Scientist: The target is the S23 ribosomal protein from Oscillospiraceae, possibly a single domain of it: MPIMYETIRDFRSLIVYQRAKELANDICKLSDKFPPSERYESTSQIRRAATSVAANIAEGNSQIYPSKELTFISTAIGSLGEVRYWLEFAYDQDFVPQSEYERLDALCLEITKMLYGYMRRVKQVIDGVGQHKGTIKYP

The starting binder is this nanobody, numbered sequentially along its chain: QVQLVESGGGLVQPGRSLRLSCAASGYTISDEPLAWYRQAPGKQRELVASIIWTGSTLYADSVKGRFTISRDNGKNTVYLQMNSLKPEDTAVYYCNVGDLLYWGQGTQVTVSS

Colleague: All structures and changes in binding here are computed, and none is measured.

Scientist: What does Asp99Ser do, in the binder's CDR3?

Colleague: Asp99 rests against the target's Leu14 and Ile15 and hydrogen bonds to the backbone of Ile15 and Val16, while its own backbone bonds to target Arg121. With serine, predicted binding is much weaker, and no reliable bound arrangement emerges. A short hydroxyl probably cannot replace the carboxylate at that stretch of backbone.

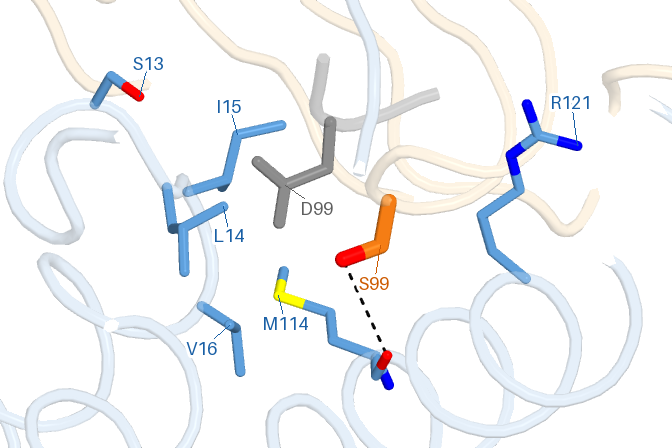
Asp99Ser is shown with target Leu14, Ile15, Val16 and Arg121, the old side chain in gray, the new one in orange and target residues in blue. Throughout, dashed lines are the polar contacts of just the one model drawn; only those that persist from model to model count as bonds in the text.

Scientist: And Thr54Arg, in CDR2?

Colleague: Thr54 lies against the target's Glu110. The mutant scores far below the starting design, and its placement on the target is uncertain. Arginine might seem a natural partner for glutamate, but this spot may lack room for a long side chain.

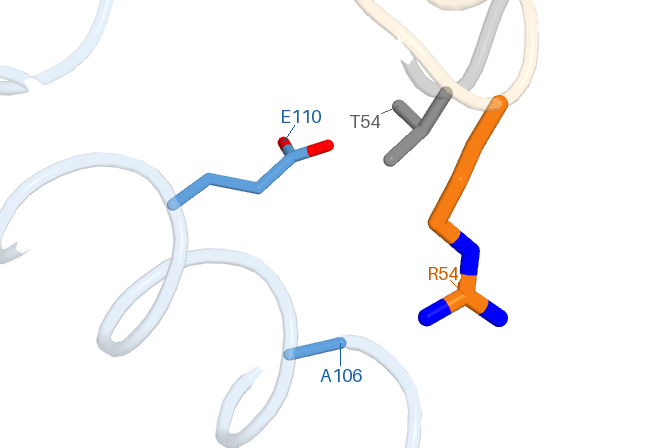
Thr54Arg is shown beside target Ala106 and Glu110.

Scientist: What about Leu58Glu, also in CDR2?

Colleague: Leu58 contacts Gln18 and Arg19 on a target helix. Computed binding goes down sharply, leaving no trustworthy model of the complex. The target's Glu22 sits on the same helix face, so repulsion between the acids could outweigh any attraction to Arg19.

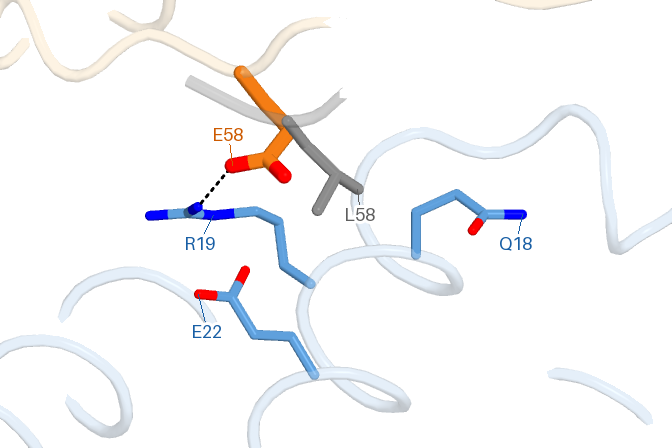
Leu58Glu appears with target Gln18, Arg19 and Glu22.

Scientist: How does Trp53Arg fare, in the same loop?

Colleague: Trp53 hydrogen bonds to the target's Glu110 and leans on that residue, Lys113 and Met114. Predicted affinity is much higher, and this mutant becomes the current lead. Arg53 forms a salt bridge with Glu110. That pairing seems to be worth more than the lost aromatic packing, even with the target's positive Lys113 close by.

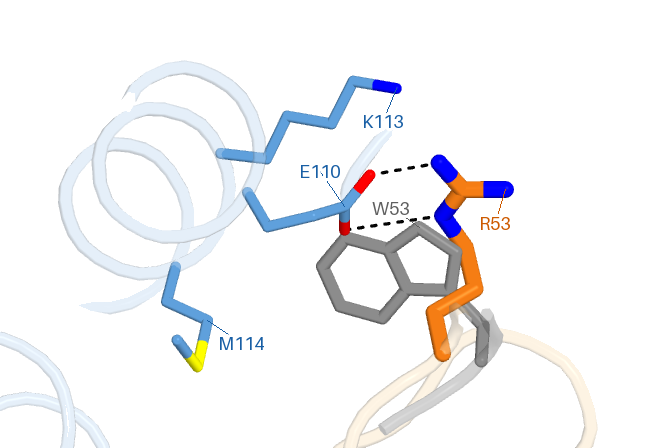
Trp53Arg is drawn with target Glu110, Lys113 and Met114.

Scientist: With Arg53 in place, what does Thr57Val do?

Colleague: Thr57, in CDR2, only grazes the target's Arg19. Predicted binding is essentially unchanged, so the current lead keeps threonine. Valine brushes Arg19 just as lightly, which suggests that the threonine hydroxyl contributes little to the interface.

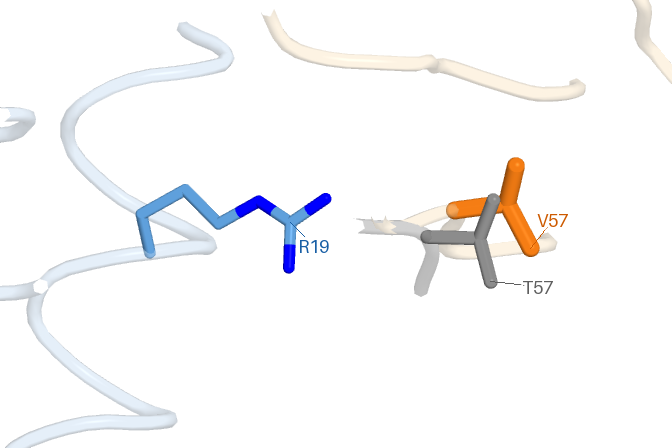
Thr57Val is shown near target Arg19.

Scientist: What happens with Asp99Phe?

Colleague: Asp99 still has its packing on target Leu14 and Ile15 and its hydrogen bonds to Ile15, Val16 and Arg121. This mutant scores far below the current lead and has no dependable binding position. A phenyl ring cannot accept the hydrogen bonds from the target's backbone, and its bulk may add to the cost.

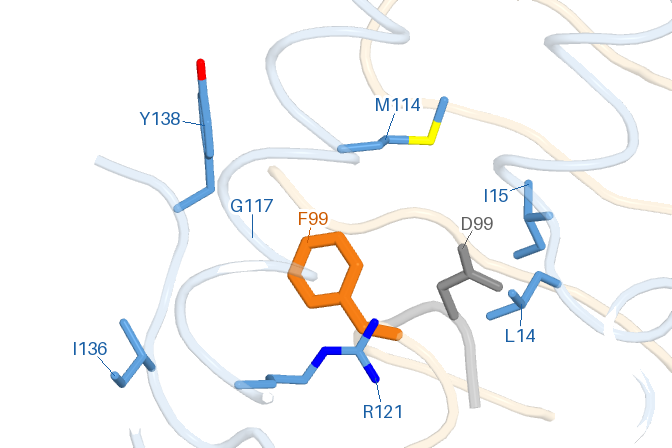
Asp99Phe, overlaid on the earlier design's pose, is shown with target Leu14, Ile15, Met114 and Arg121.

Scientist: Suppose the charge at binder position 53 is reversed, with Arg53Asp?

Colleague: Arg53 pairs with the target's Glu110 and sits near Lys113. Computed binding goes down. Aspartate makes no lasting contact with the target, so it gains no steady partner in Lys113. It is probably too short, and it carries the same charge as Glu110.

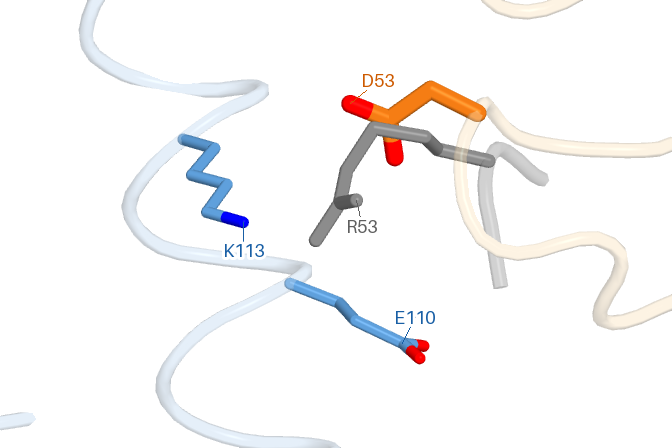
Arg53Asp appears with target Glu110 and Lys113.

Scientist: What about Ser56Gly, further along CDR2?

Colleague: Ser56 hydrogen bonds to the target's Arg19 through both its side chain and its backbone. With glycine, predicted affinity is far lower, and the position no longer holds any steady contact. Even the backbone bond disappears, so besides removing the hydroxyl, glycine may loosen the loop.

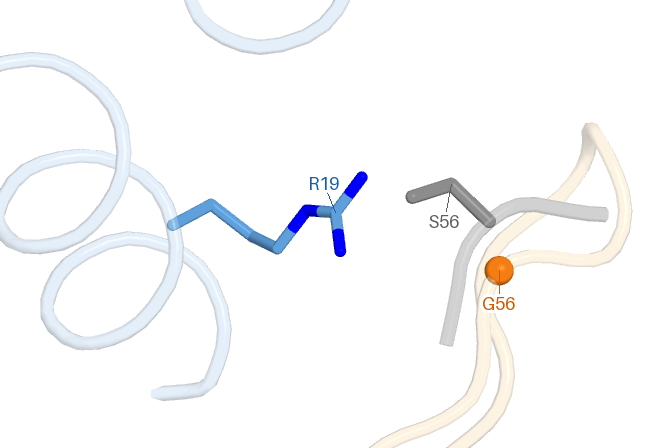
Ser56Gly is drawn beside target Arg19.

Scientist: And Thr54His?

Colleague: Thr54 sits against target Glu110 in the current lead too. Predicted binding is much weaker with histidine. The ring still touches Glu110, so the contacts alone don't explain the loss. Taken with the arginine result, it hints that the position suits a compact residue.

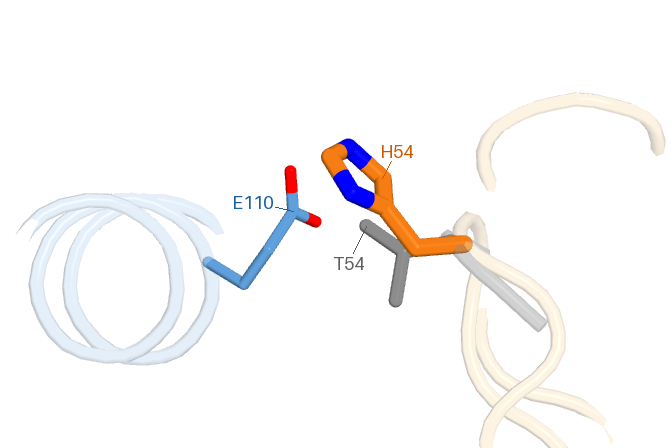
Thr54His is shown with target Glu110.

Scientist: How does Asp99Met compare?

Colleague: It replaces the carboxylate that bonds to the backbone of target Ile15 and Val16. The mutant scores below the current lead, though the drop is smaller than with phenylalanine. Met99 packs against the target's Ile15, Val16 and Met114, and the binder's framework Leu47 picks up a contact with target Ser13. A flexible, nonpolar chain appears to compensate only partly for the missing hydrogen bonds.

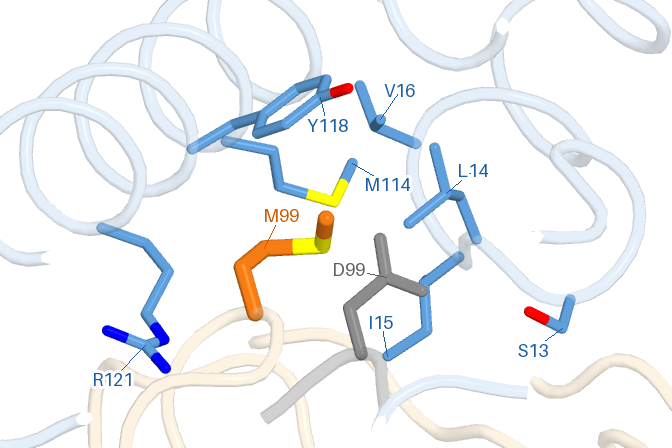
Asp99Met is drawn with target Leu14, Ile15, Val16, Met114 and Arg121.

Scientist: Over in CDR1, what does Glu32Phe do?

Colleague: Glu32 has no consistent contact with the target. Computed binding goes down with phenylalanine, which makes none either. Direct contacts offer no explanation, though an effect on the loop's shape or the binder's charge is possible.

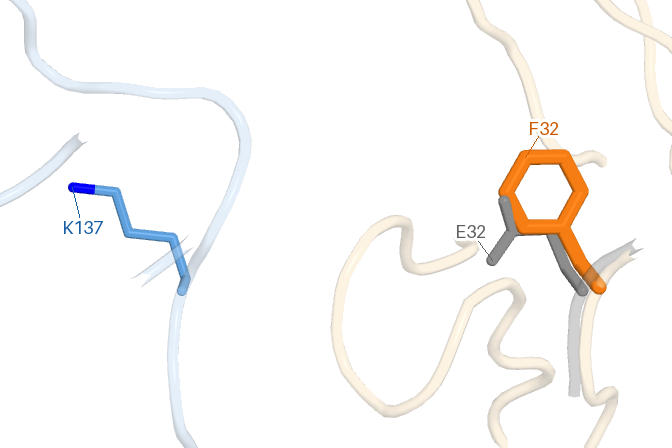
Glu32Phe appears with target Lys137.

Scientist: What about Arg53Lys?

Colleague: Arg53 has the salt bridge to target Glu110, with Lys113 nearby. Predicted affinity is lower with lysine. It stays near the like charge of Lys113 but loses the salt bridge, and the binder's Ser56 also loses its backbone bond to target Arg19. Positive charge alone is apparently not enough, and arginine's longer reach and broad guanidinium group may be what engages Glu110.

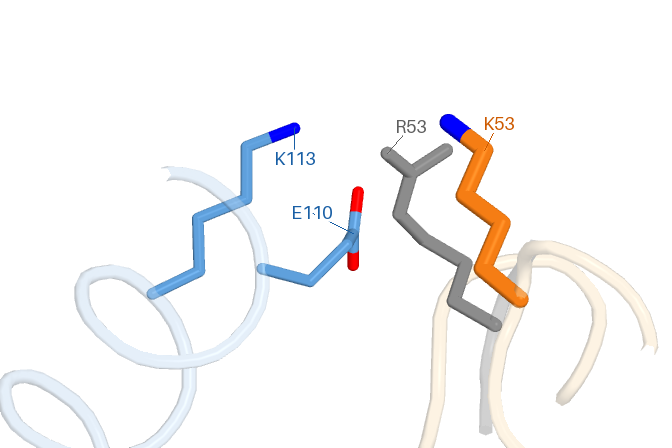
Arg53Lys is shown with target Glu110 and Lys113.

Scientist: What happens with Leu58Gln?

Colleague: Leu58 lies against the target's Gln18 and Arg19. Predicted binding is stronger with glutamine, and the current lead now carries Trp53Arg/Leu58Gln. Gln58 gives up the Gln18 contact, keeps the packing on Arg19 and adds a hydrogen bond to target Glu22. Its neutral amide can donate to that acid, which would explain why it behaves so differently from the similarly shaped glutamate.

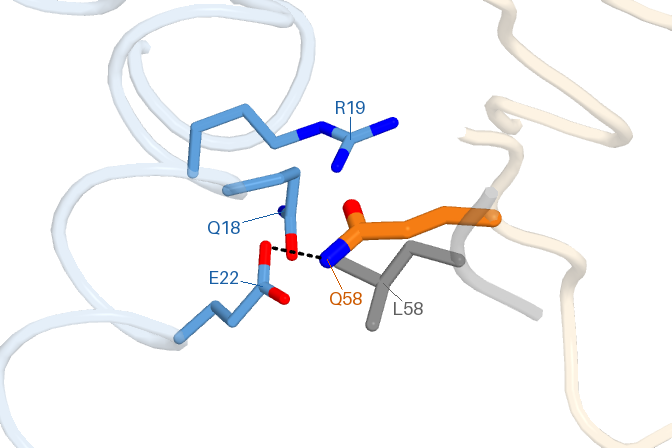
Leu58Gln is drawn with target Gln18, Arg19 and Glu22.

Scientist: From there, what does Gln58Phe do?

Colleague: Gln58 rests on target Arg19 and bonds to Glu22. Computed binding goes down steeply, and the complex can no longer be modelled with confidence. Phenylalanine has no donor for Glu22, and its rigid ring may fit this polar helix face less well than leucine or glutamine.

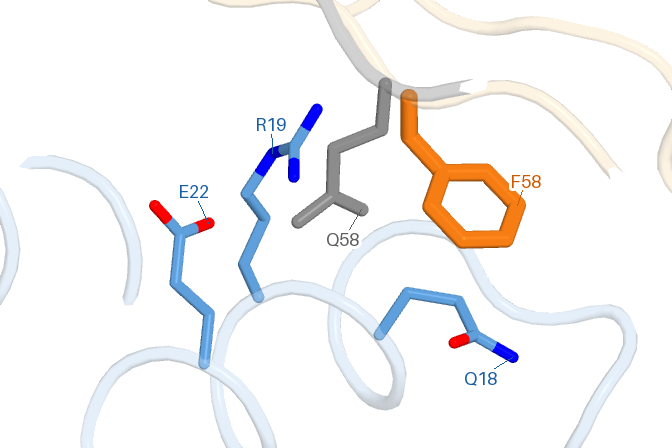
Gln58Phe appears with target Gln18, Arg19 and Glu22.

Scientist: And Asp99Tyr?

Colleague: In the current lead, Asp99 touches target Leu14 and Ile15 and bonds to the backbone of Ile15 and Val16. The tyrosine mutant scores far below it. Tyr99 lies against the target's Met114, Gly117 and Tyr118 instead, and the backbone bonds are gone. As with methionine, new packing does not seem to make up for them.

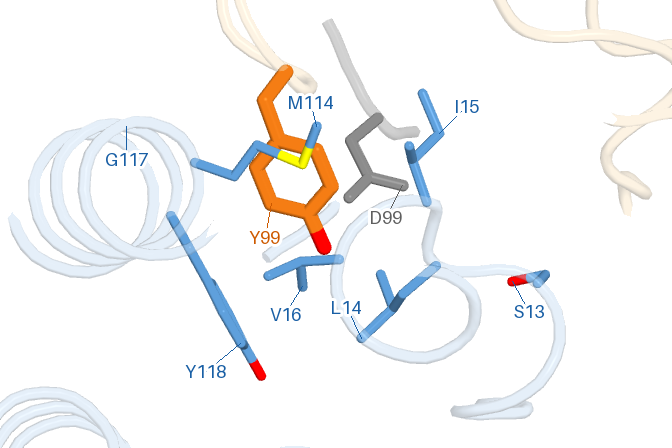
Asp99Tyr is shown with target Ile15, Val16, Met114, Gly117 and Tyr118.

Scientist: Which design comes out best overall?

Colleague: The one carrying Trp53Arg/Leu58Gln. Its predicted binding is much stronger than the starting design's, although the modelled interface is only moderately confident. Its sequence is: QVQLVESGGGLVQPGRSLRLSCAASGYTISDEPLAWYRQAPGKQRELVASIIRTGSTQYADSVKGRFTISRDNGKNTVYLQMNSLKPEDTAVYYCNVGDLLYWGQGTQVTVSS

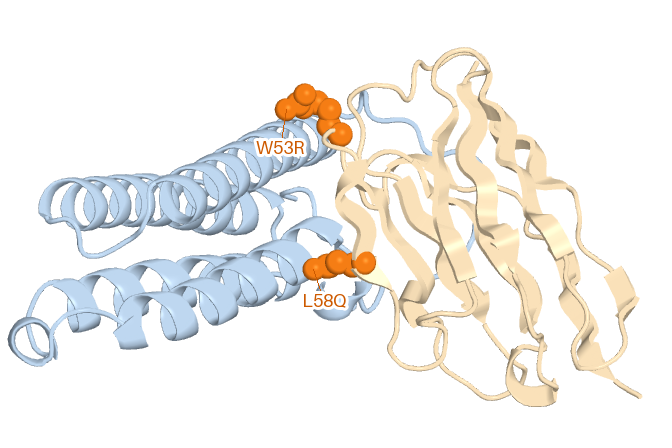
The whole final complex is shown with the target in pale blue, the binder in pale orange, and the side chains of Arg53 and Gln58 as orange spheres.

Scientist: So what does this target want from a binder?

Colleague: The predictions favor precise polar partners. In the binder's CDR3, that means aspartate at 99, facing the backbone of target Ile15 and Val16. In CDR2, they favor arginine at 53 and a compact threonine at 54 against target Glu110, serine at 56 for target Arg19, and glutamine at 58 to donate a hydrogen bond to target Glu22. Binder position 57 accepts either threonine or valine.

Other contacts surround these in the model, though no mutation probes them. The binder's Pro33, Ala35 and Ser50 cover target Ile15, its Ile52 meets target Arg19 and Met114, and its Tyr37 and Leu100 engage target Ser13. Binder Gly98 and Leu101 contact target Arg121.

The predictions disfavor trading binder Asp99 for serine, methionine or an aromatic ring, putting aspartate or lysine at 53, and enlarging 54 to arginine or histidine. They also argue against glycine at 56, glutamate or phenylalanine at 58, and phenylalanine at 32, even though that position has no steady contact with the target.